Researcher: This site on the enamine deaminase RidA poses a problem of mixed chemistry. Alanine, isoleucine and methionine offer greasy surface along a helix, but charged and polar groups lie close by, there and on an adjoining loop. A nanobody has to cover the first kind while giving the second kind partners.

The target is: MSSEPQKAAAAPVTHHNPSFLWDMSAGGFAQISVAEPGRLAFLSGQVAGAPNGEHMPPDLTSQAHIVAANLKMALTELGASANDVVMVRLYVVNATTGRFQQALTALRDTFSGGKPSITTIGVQALYTPDYQLEVEMVVRVP

The starting nanobody is: DVQLQASGGGSVQAGGSLRLSCVASQNISSFLYLGWYRQVPGSQRERVALIVQGYTIYAGSVEGRFTISRDNAKNSIYLQMNNLKPEDSAVYYCRARNIRDYWGQGTQVTVSS

Predicted starting complex, target first:
Amino acid sequence: MSSEPQKAAAAPVTHHNPSFLWDMSAGGFAQISVAEPGRLAFLSGQVAGAPNGEHMPPDLTSQAHIVAANLKMALTELGASANDVVMVRLYVVNATTGRFQQALTALRDTFSGGKPSITTIGVQALYTPDYQLEVEMVVRVP
Amino acid sequence: DVQLQASGGGSVQAGGSLRLSCVASQNISSFLYLGWYRQVPGSQRERVALIVQGYTIYAGSVEGRFTISRDNAKNSIYLQMNNLKPEDSAVYYCRARNIRDYWGQGTQVTVSS
Repeated sequence: MSSEPQKAAAAPVTHHNPSFLWDMSAGGFAQISVAEPGRLAFLSGQVAGAPNGEHMPPDLTSQAHIVAANLKMALTELGASANDVVMVRLYVVNATTGRFQQALTALRDTFSGGKPSITTIGVQALYTPDYQLEVEMVVRVP
Repeated sequence: DVQLQASGGGSVQAGGSLRLSCVASQNISSFLYLGWYRQVPGSQRERVALIVQGYTIYAGSVEGRFTISRDNAKNSIYLQMNNLKPEDSAVYYCRARNIRDYWGQGTQVTVSS
């Protein structure tokens, strides 16, 4: 019982909601994320597309669930989990509070177990008119 | 590798019903996409119904008439098709996807007027 406490060997990203900033933890996010030295992966913004040119659904909520799955596949490819996600940027066309909430609800399971830092932004347009949202991430590769 | 076996197709008159089944050779609980697609000769496969991480998505042309479901214990994906129309005639393919993308061999649905 007298051994010195040790940080968990695999905690390469830490997430903080310091009391002098608004506490984002109820939403599953952090004001500050700190990555220990290592490899960083920068994901291109993900849209509701697939490699074979599959038609995407027209509505935001369906697209957001597809984006969430694409992000989870990318994490799996990197050998990473939600706790390795450092930063998320969410871009939504025709943005309203309700549309942000729809997108974040669909994305929540992808980030479950982590608290990435996040910026949410309404945009006039994305690369094609069909895209309702786009999500980019920075991931610390374990 | 995962093998998908689709069945349940056949011929039916307009207004009728069919239930498609797709049995996977391995556990389906880890797949992020489970779905049914259809293809008419000379056209691209089109999405009919998907389960994406528990969320269901339907093509507009089948919404309210078709229902996708899954049974993880039986490693099976189903498509209940009600009020069938001649334009629903196609080969129906089941799909399971994560990093890898698996398709069934297809089952023919023919709806006569």

Numbering runs sequentially along each chain, without an antibody scheme. How does the binder sit?

Modeller: Every structure and every change in binding here is a prediction, with no measurement behind it. The binder's CDR1 residues L32 and Y33 lie over the helix around target A69. CDR2 covers the target from P57 to A69, and CDR3 reaches target P51, M73 and T76. Binder Y37, in the framework, and R95, in CDR3, both engage the target's loop residue E54.

Researcher: The first round combines L32I/V52H/Y55K/I99F. What happens?

Modeller: The set is expected to hurt badly, so the start remains the working design. Originally, binder L32 touches target A69 and K72, V52 meets H65 and I66, Y55 lies along T61, S62 and H65, and I99 rests on T76. The variant has no reliable pose. With shape or charge altered across all three loops, no single substitution can be blamed.

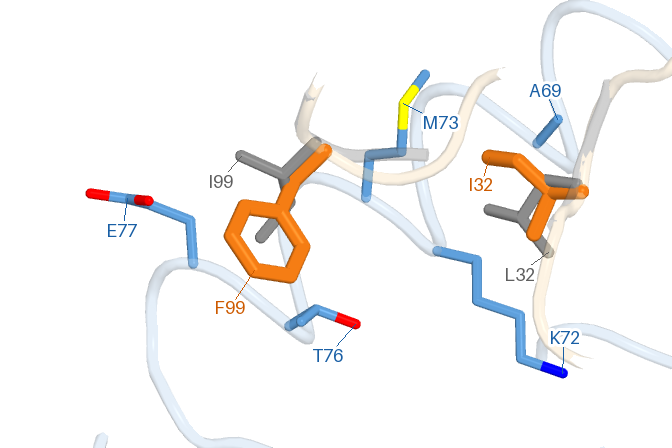
Binder I99F and L32I, overlaid on the earlier pose near target A69, K72, M73, T76 and E77, with old side chains gray, new ones orange and target residues blue. Throughout, dashed lines are the polar contacts of just the one model drawn; the discussion ignores those that don't recur across predictions.

Researcher: What about R97L, in CDR3?

Modeller: That is computed to be unfavorable and is dropped. The arginine spans target P51 and M73, while leucine keeps only M73. Binder Y37 also loses its hydrogen bond to target E54, R95 its salt bridge to that same glutamate, and V52 its contact with target H65. The arginine's reach may help seat the binder against loop and helix together.

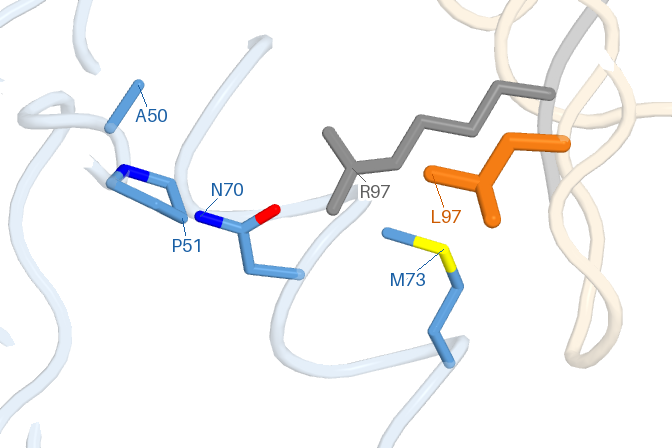
R97L in the binder, with target A50, P51, N70 and M73.

Researcher: How does Q53E fare, in CDR2?

Modeller: It is expected to make little difference, and the working design stands. Glutamine touches target A69, whereas glutamate lies against target K72 and forms a salt bridge with it. Exposed charges give up favorable contact with water when they pair, which may cancel the gain.

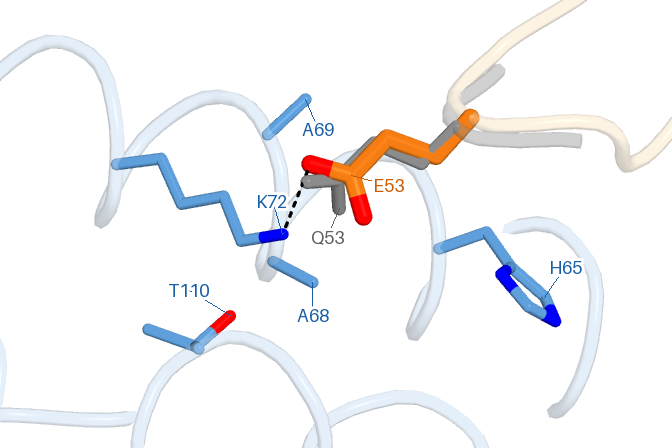
Binder Q53E beside target H65, A68, A69, K72 and T110.

Researcher: And Y55R, in the same loop?

Modeller: It is computed to be strongly unfavorable, so tyrosine stays. Its ring offers a flat face to target T61, S62 and H65, and with arginine the binder cannot be placed with confidence. A long, flexible cation is probably a poor stand-in for that face.

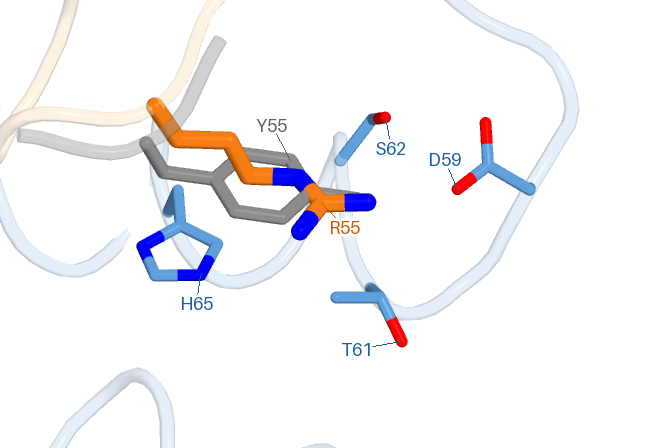
Binder Y55R near target D59, T61, S62 and H65.

Researcher: What does Y33K do in CDR1?

Modeller: Lysine is expected to hurt and is not kept. The tyrosine covers target A69 and M73 and hydrogen-bonds to N70. No dependable pose emerges for the variant, but a plausible cost is trading a broad ring for a charge over largely nonpolar surface.

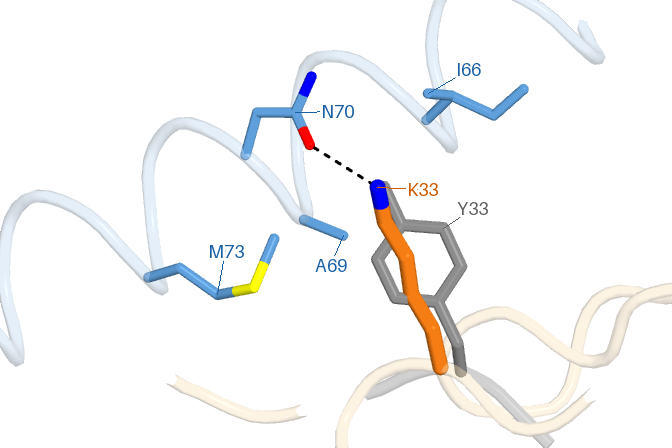
Binder Y33K among target I66, A69, N70 and M73.

Researcher: Suppose the substitution is Y55Q.

Modeller: That is expected to hurt a great deal, and the working design is unchanged. The tyrosine's contacts with target T61, S62 and H65 again give way to an uncertain pose. Glutamine is neutral, so charge alone is unlikely to explain the arginine result. What both lack is a ring.

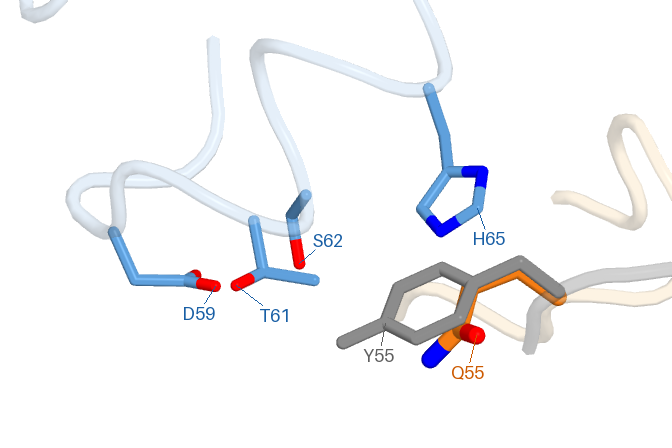
Y55Q on the binder, with target D59, T61, S62 and H65.

Researcher: What comes of I99M, in CDR3?

Modeller: Methionine is computed to be favorable and enters the working design. Isoleucine touches just target T76, while methionine extends across M73, T76 and E77. Its longer, unbranched chain seems better able to follow the helix surface. Elsewhere, binder Y55 gains a hydrogen bond to target S62, which may contribute too.

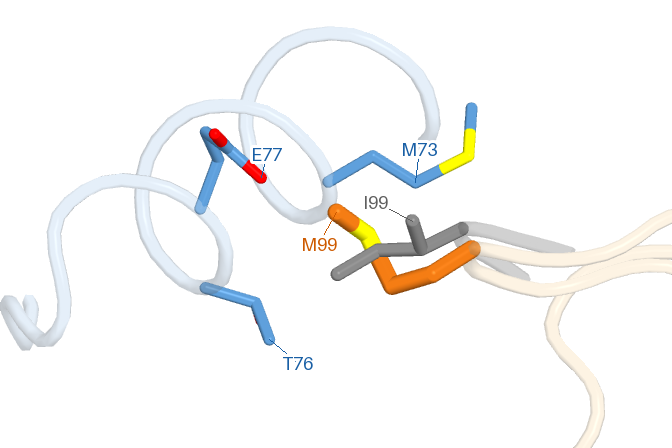
Binder I99M against target M73, T76 and E77.

Researcher: With M99 in place, what does Q53E do?

Modeller: It is computed to be about neutral, so glutamine remains. In this design the glutamine touches target A69 and already hydrogen-bonds to K72. Glutamate replaces those contacts with packing and a salt bridge at K72, while binder Y55 loses its hydrogen bond to target S62. It looks like an even trade.

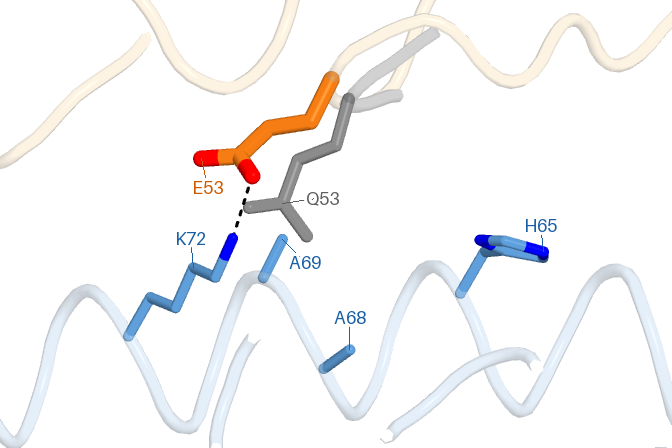
Binder Q53E with target H65, A68, A69 and K72.

Researcher: How about R97F?

Modeller: Phenylalanine is expected to hurt severely and is set aside. Arginine lies against target P51 and M73, but the variant yields no trustworthy pose. Those neighbors are nonpolar, yet neither leucine nor phenylalanine suits the position, which suggests that a long, flexible chain or its charged tip matters more than greasiness.

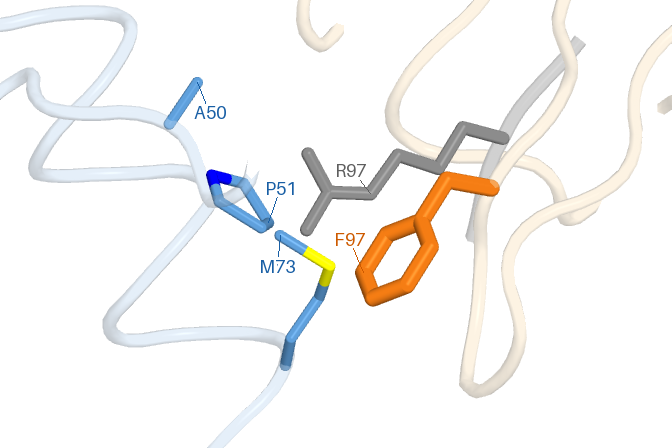
Binder R97F near target A50, P51 and M73.

Researcher: This round brings Y33F/Y55H/N98H/D101R. What is the outcome?

Modeller: Together they are expected to help, and all four join the working design. Binder F33 gives up the hydrogen bond to target N70, but keeps A69 and M73 and adds I66. Binder H55 no longer touches target T61, though it still lies against S62 and H65 and hydrogen-bonds to S62. Binder L32 also picks up contact with target A69.

The CDR3 substitutions are at the margin. Binder N98 only grazes target M73, and H98 grazes M73 and T76. Binder D101 has no lasting contact, and R101 just brushes target N52. No substitution can be credited separately, though positions 33 and 55 both notably keep a ring.

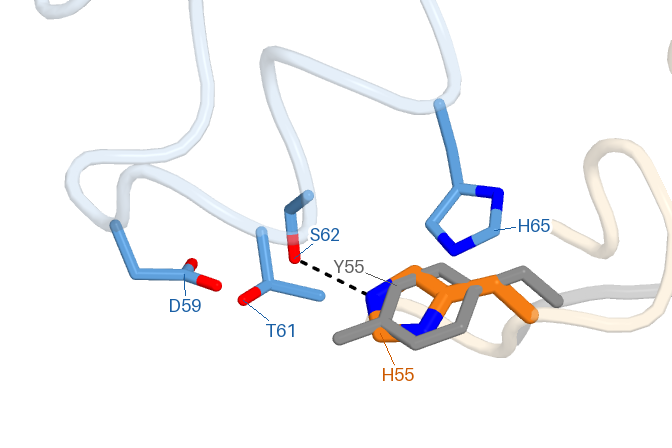
Binder Y55H beside target D59, T61, S62 and H65.

Researcher: What happens with L32V/V52S/Q53F/R95K?

Modeller: The combination is computed to be highly unfavorable, and none of it carries forward. In the working design, binder L32 covers target A69, K72 and M73, V52 meets H65 and I66, Q53 hydrogen-bonds to K72, and R95 pairs with E54. The variant's pose is unresolved. Less nonpolar surface at 32 and 52, a lost polar group at 53 and a different cation at 95 could each play a part.

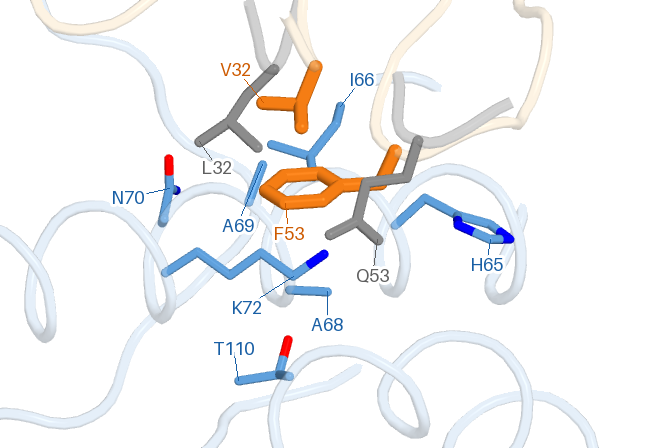
Binder Q53F and L32V, overlaid on the earlier pose near target H65, I66, A69 and K72.

Researcher: And V52Y by itself?

Modeller: Expect it to hurt substantially, which leaves valine in place. Valine sits against target H65 and I66, and with tyrosine there is no convincing pose. The ring may simply be too large for a spot so close to the helix.

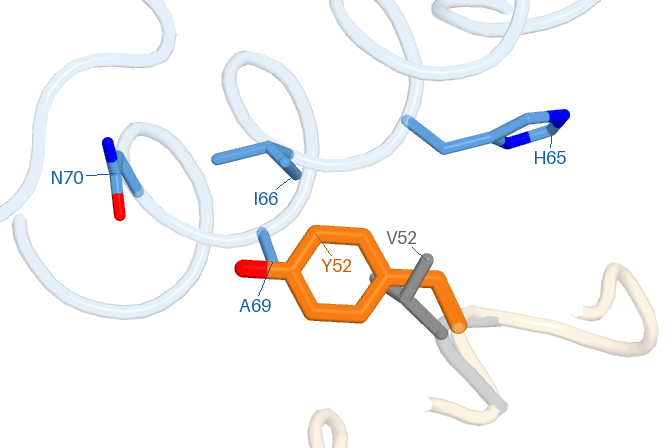
Binder V52Y with target H65, I66, A69 and N70.

Researcher: Where does R97V leave things?

Modeller: It is computed to be very unfavorable, so arginine is retained. Valine loses target P51 and makes only glancing contact with M73, and binder L32 slips off target A69. This fits the idea that the position needs arginine's reach, although length and charge are not separated, since every replacement removes the charge too.

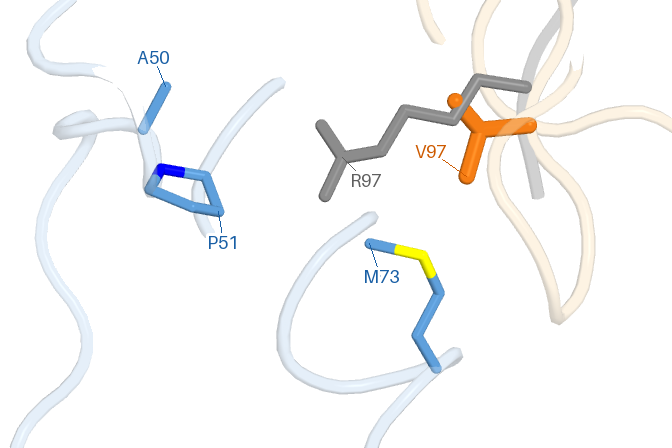
R97V in the binder, near target A50, P51 and M73.

Researcher: What does Q53E do in the current working design?

Modeller: Here it is expected to help, and it is adopted. Glutamine's hydrogen bond to target K72 becomes a salt bridge, and the glutamate also hydrogen-bonds to target H65, despite the like charge of target D109 nearby. The H65 bond is absent from the earlier glutamate variants and may explain the difference. Perhaps the four substitutions adopted since then alter how CDR2 sits, but the contacts do not establish that.

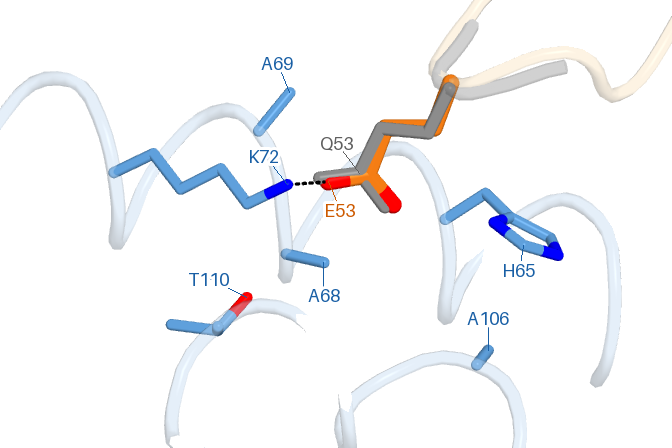
Binder Q53E among target H65, A68, A69, K72, A106 and T110.

Researcher: How does L32R/F33I/I57A/R97V fare?

Modeller: This set is computed to be markedly unfavorable and is discarded. Binder L32 and F33 together cover target I66, A69, K72 and M73, binder I57 touches target P57, S62 and I66, and R97 spans P51 and M73. The variant cannot be positioned reliably. R97V is already expected to hurt badly alone, so little can be concluded about the others, though they add a cation near target K72 and remove nonpolar bulk.

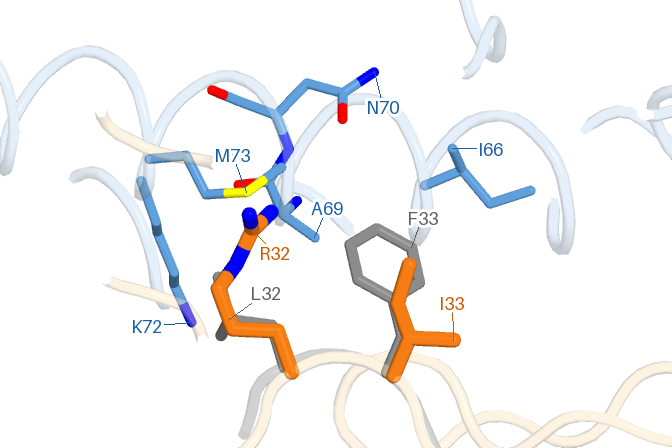
Binder L32R and F33I, overlaid on the earlier pose near target I66, A69, N70, K72 and M73.

Researcher: And V52M?

Modeller: Methionine is expected to hurt greatly, so the working design keeps valine and its contacts with target H65 and I66. The variant has no well-defined pose. Since a flexible nonpolar chain fares poorly, as tyrosine does, limited room is a reasonable inference.

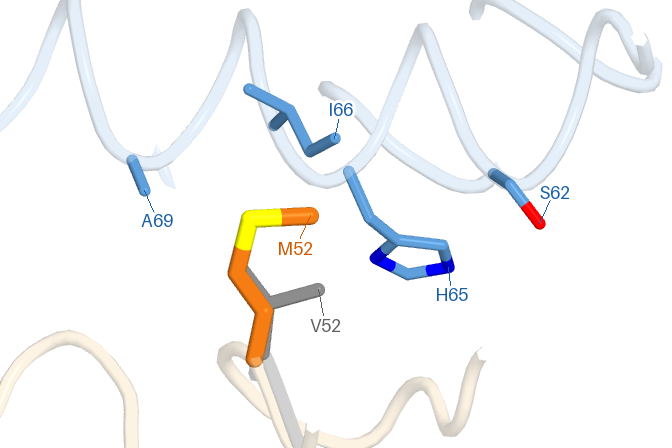
Binder V52M, overlaid on the earlier pose near target S62, H65, I66 and A69.

Researcher: Which design comes out best overall?

Modeller: The one carrying Y33F/Q53E/Y55H/N98H/I99M/D101R. It is predicted to bind far better than the start, with a confidently modelled interface.

Its sequence is: DVQLQASGGGSVQAGGSLRLSCVASQNISSFLFLGWYRQVPGSQRERVALIVEGHTIYAGSVEGRFTISRDNAKNSIYLQMNNLKPEDSAVYYCRARHMRRYWGQGTQVTVSS

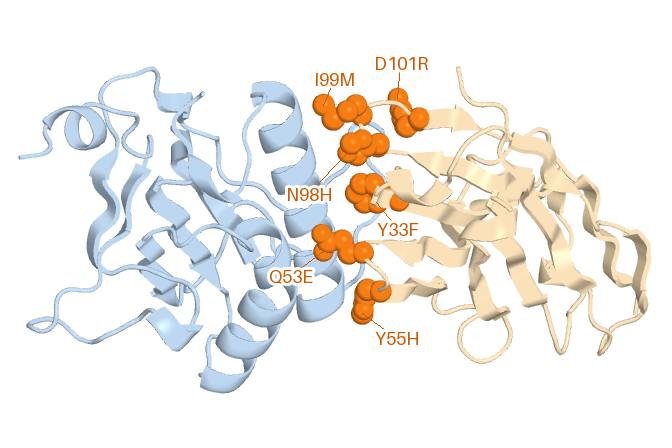
The whole final complex, with the target pale blue, the binder pale orange and side chains that differ from the start as orange spheres.

Researcher: What does this target want from a binder, then?

Modeller: The predictions favor close nonpolar cover of the helix from target I66 to M73, supplied by binder L32, a ring at 33, a compact valine at 52 and I57. They favor a flexible methionine at 99, reaching target M73 and E77, and a ring at 55, tyrosine or histidine, against target S62 and H65. Arginine is preferred at 97, spanning target P51 and M73.

Around that core, binder Y37 and R95 partner target E54, and framework R47 hydrogen-bonds to the backbone of the target's H55. Glutamate at binder 53 is favored in the setting where it engages both target K72 and H65, while its salt bridge alone brings no clear predicted gain. The predictions argue against larger side chains at 52, lysine at 33, flexible polar chains at 55 and nonpolar replacements for R97.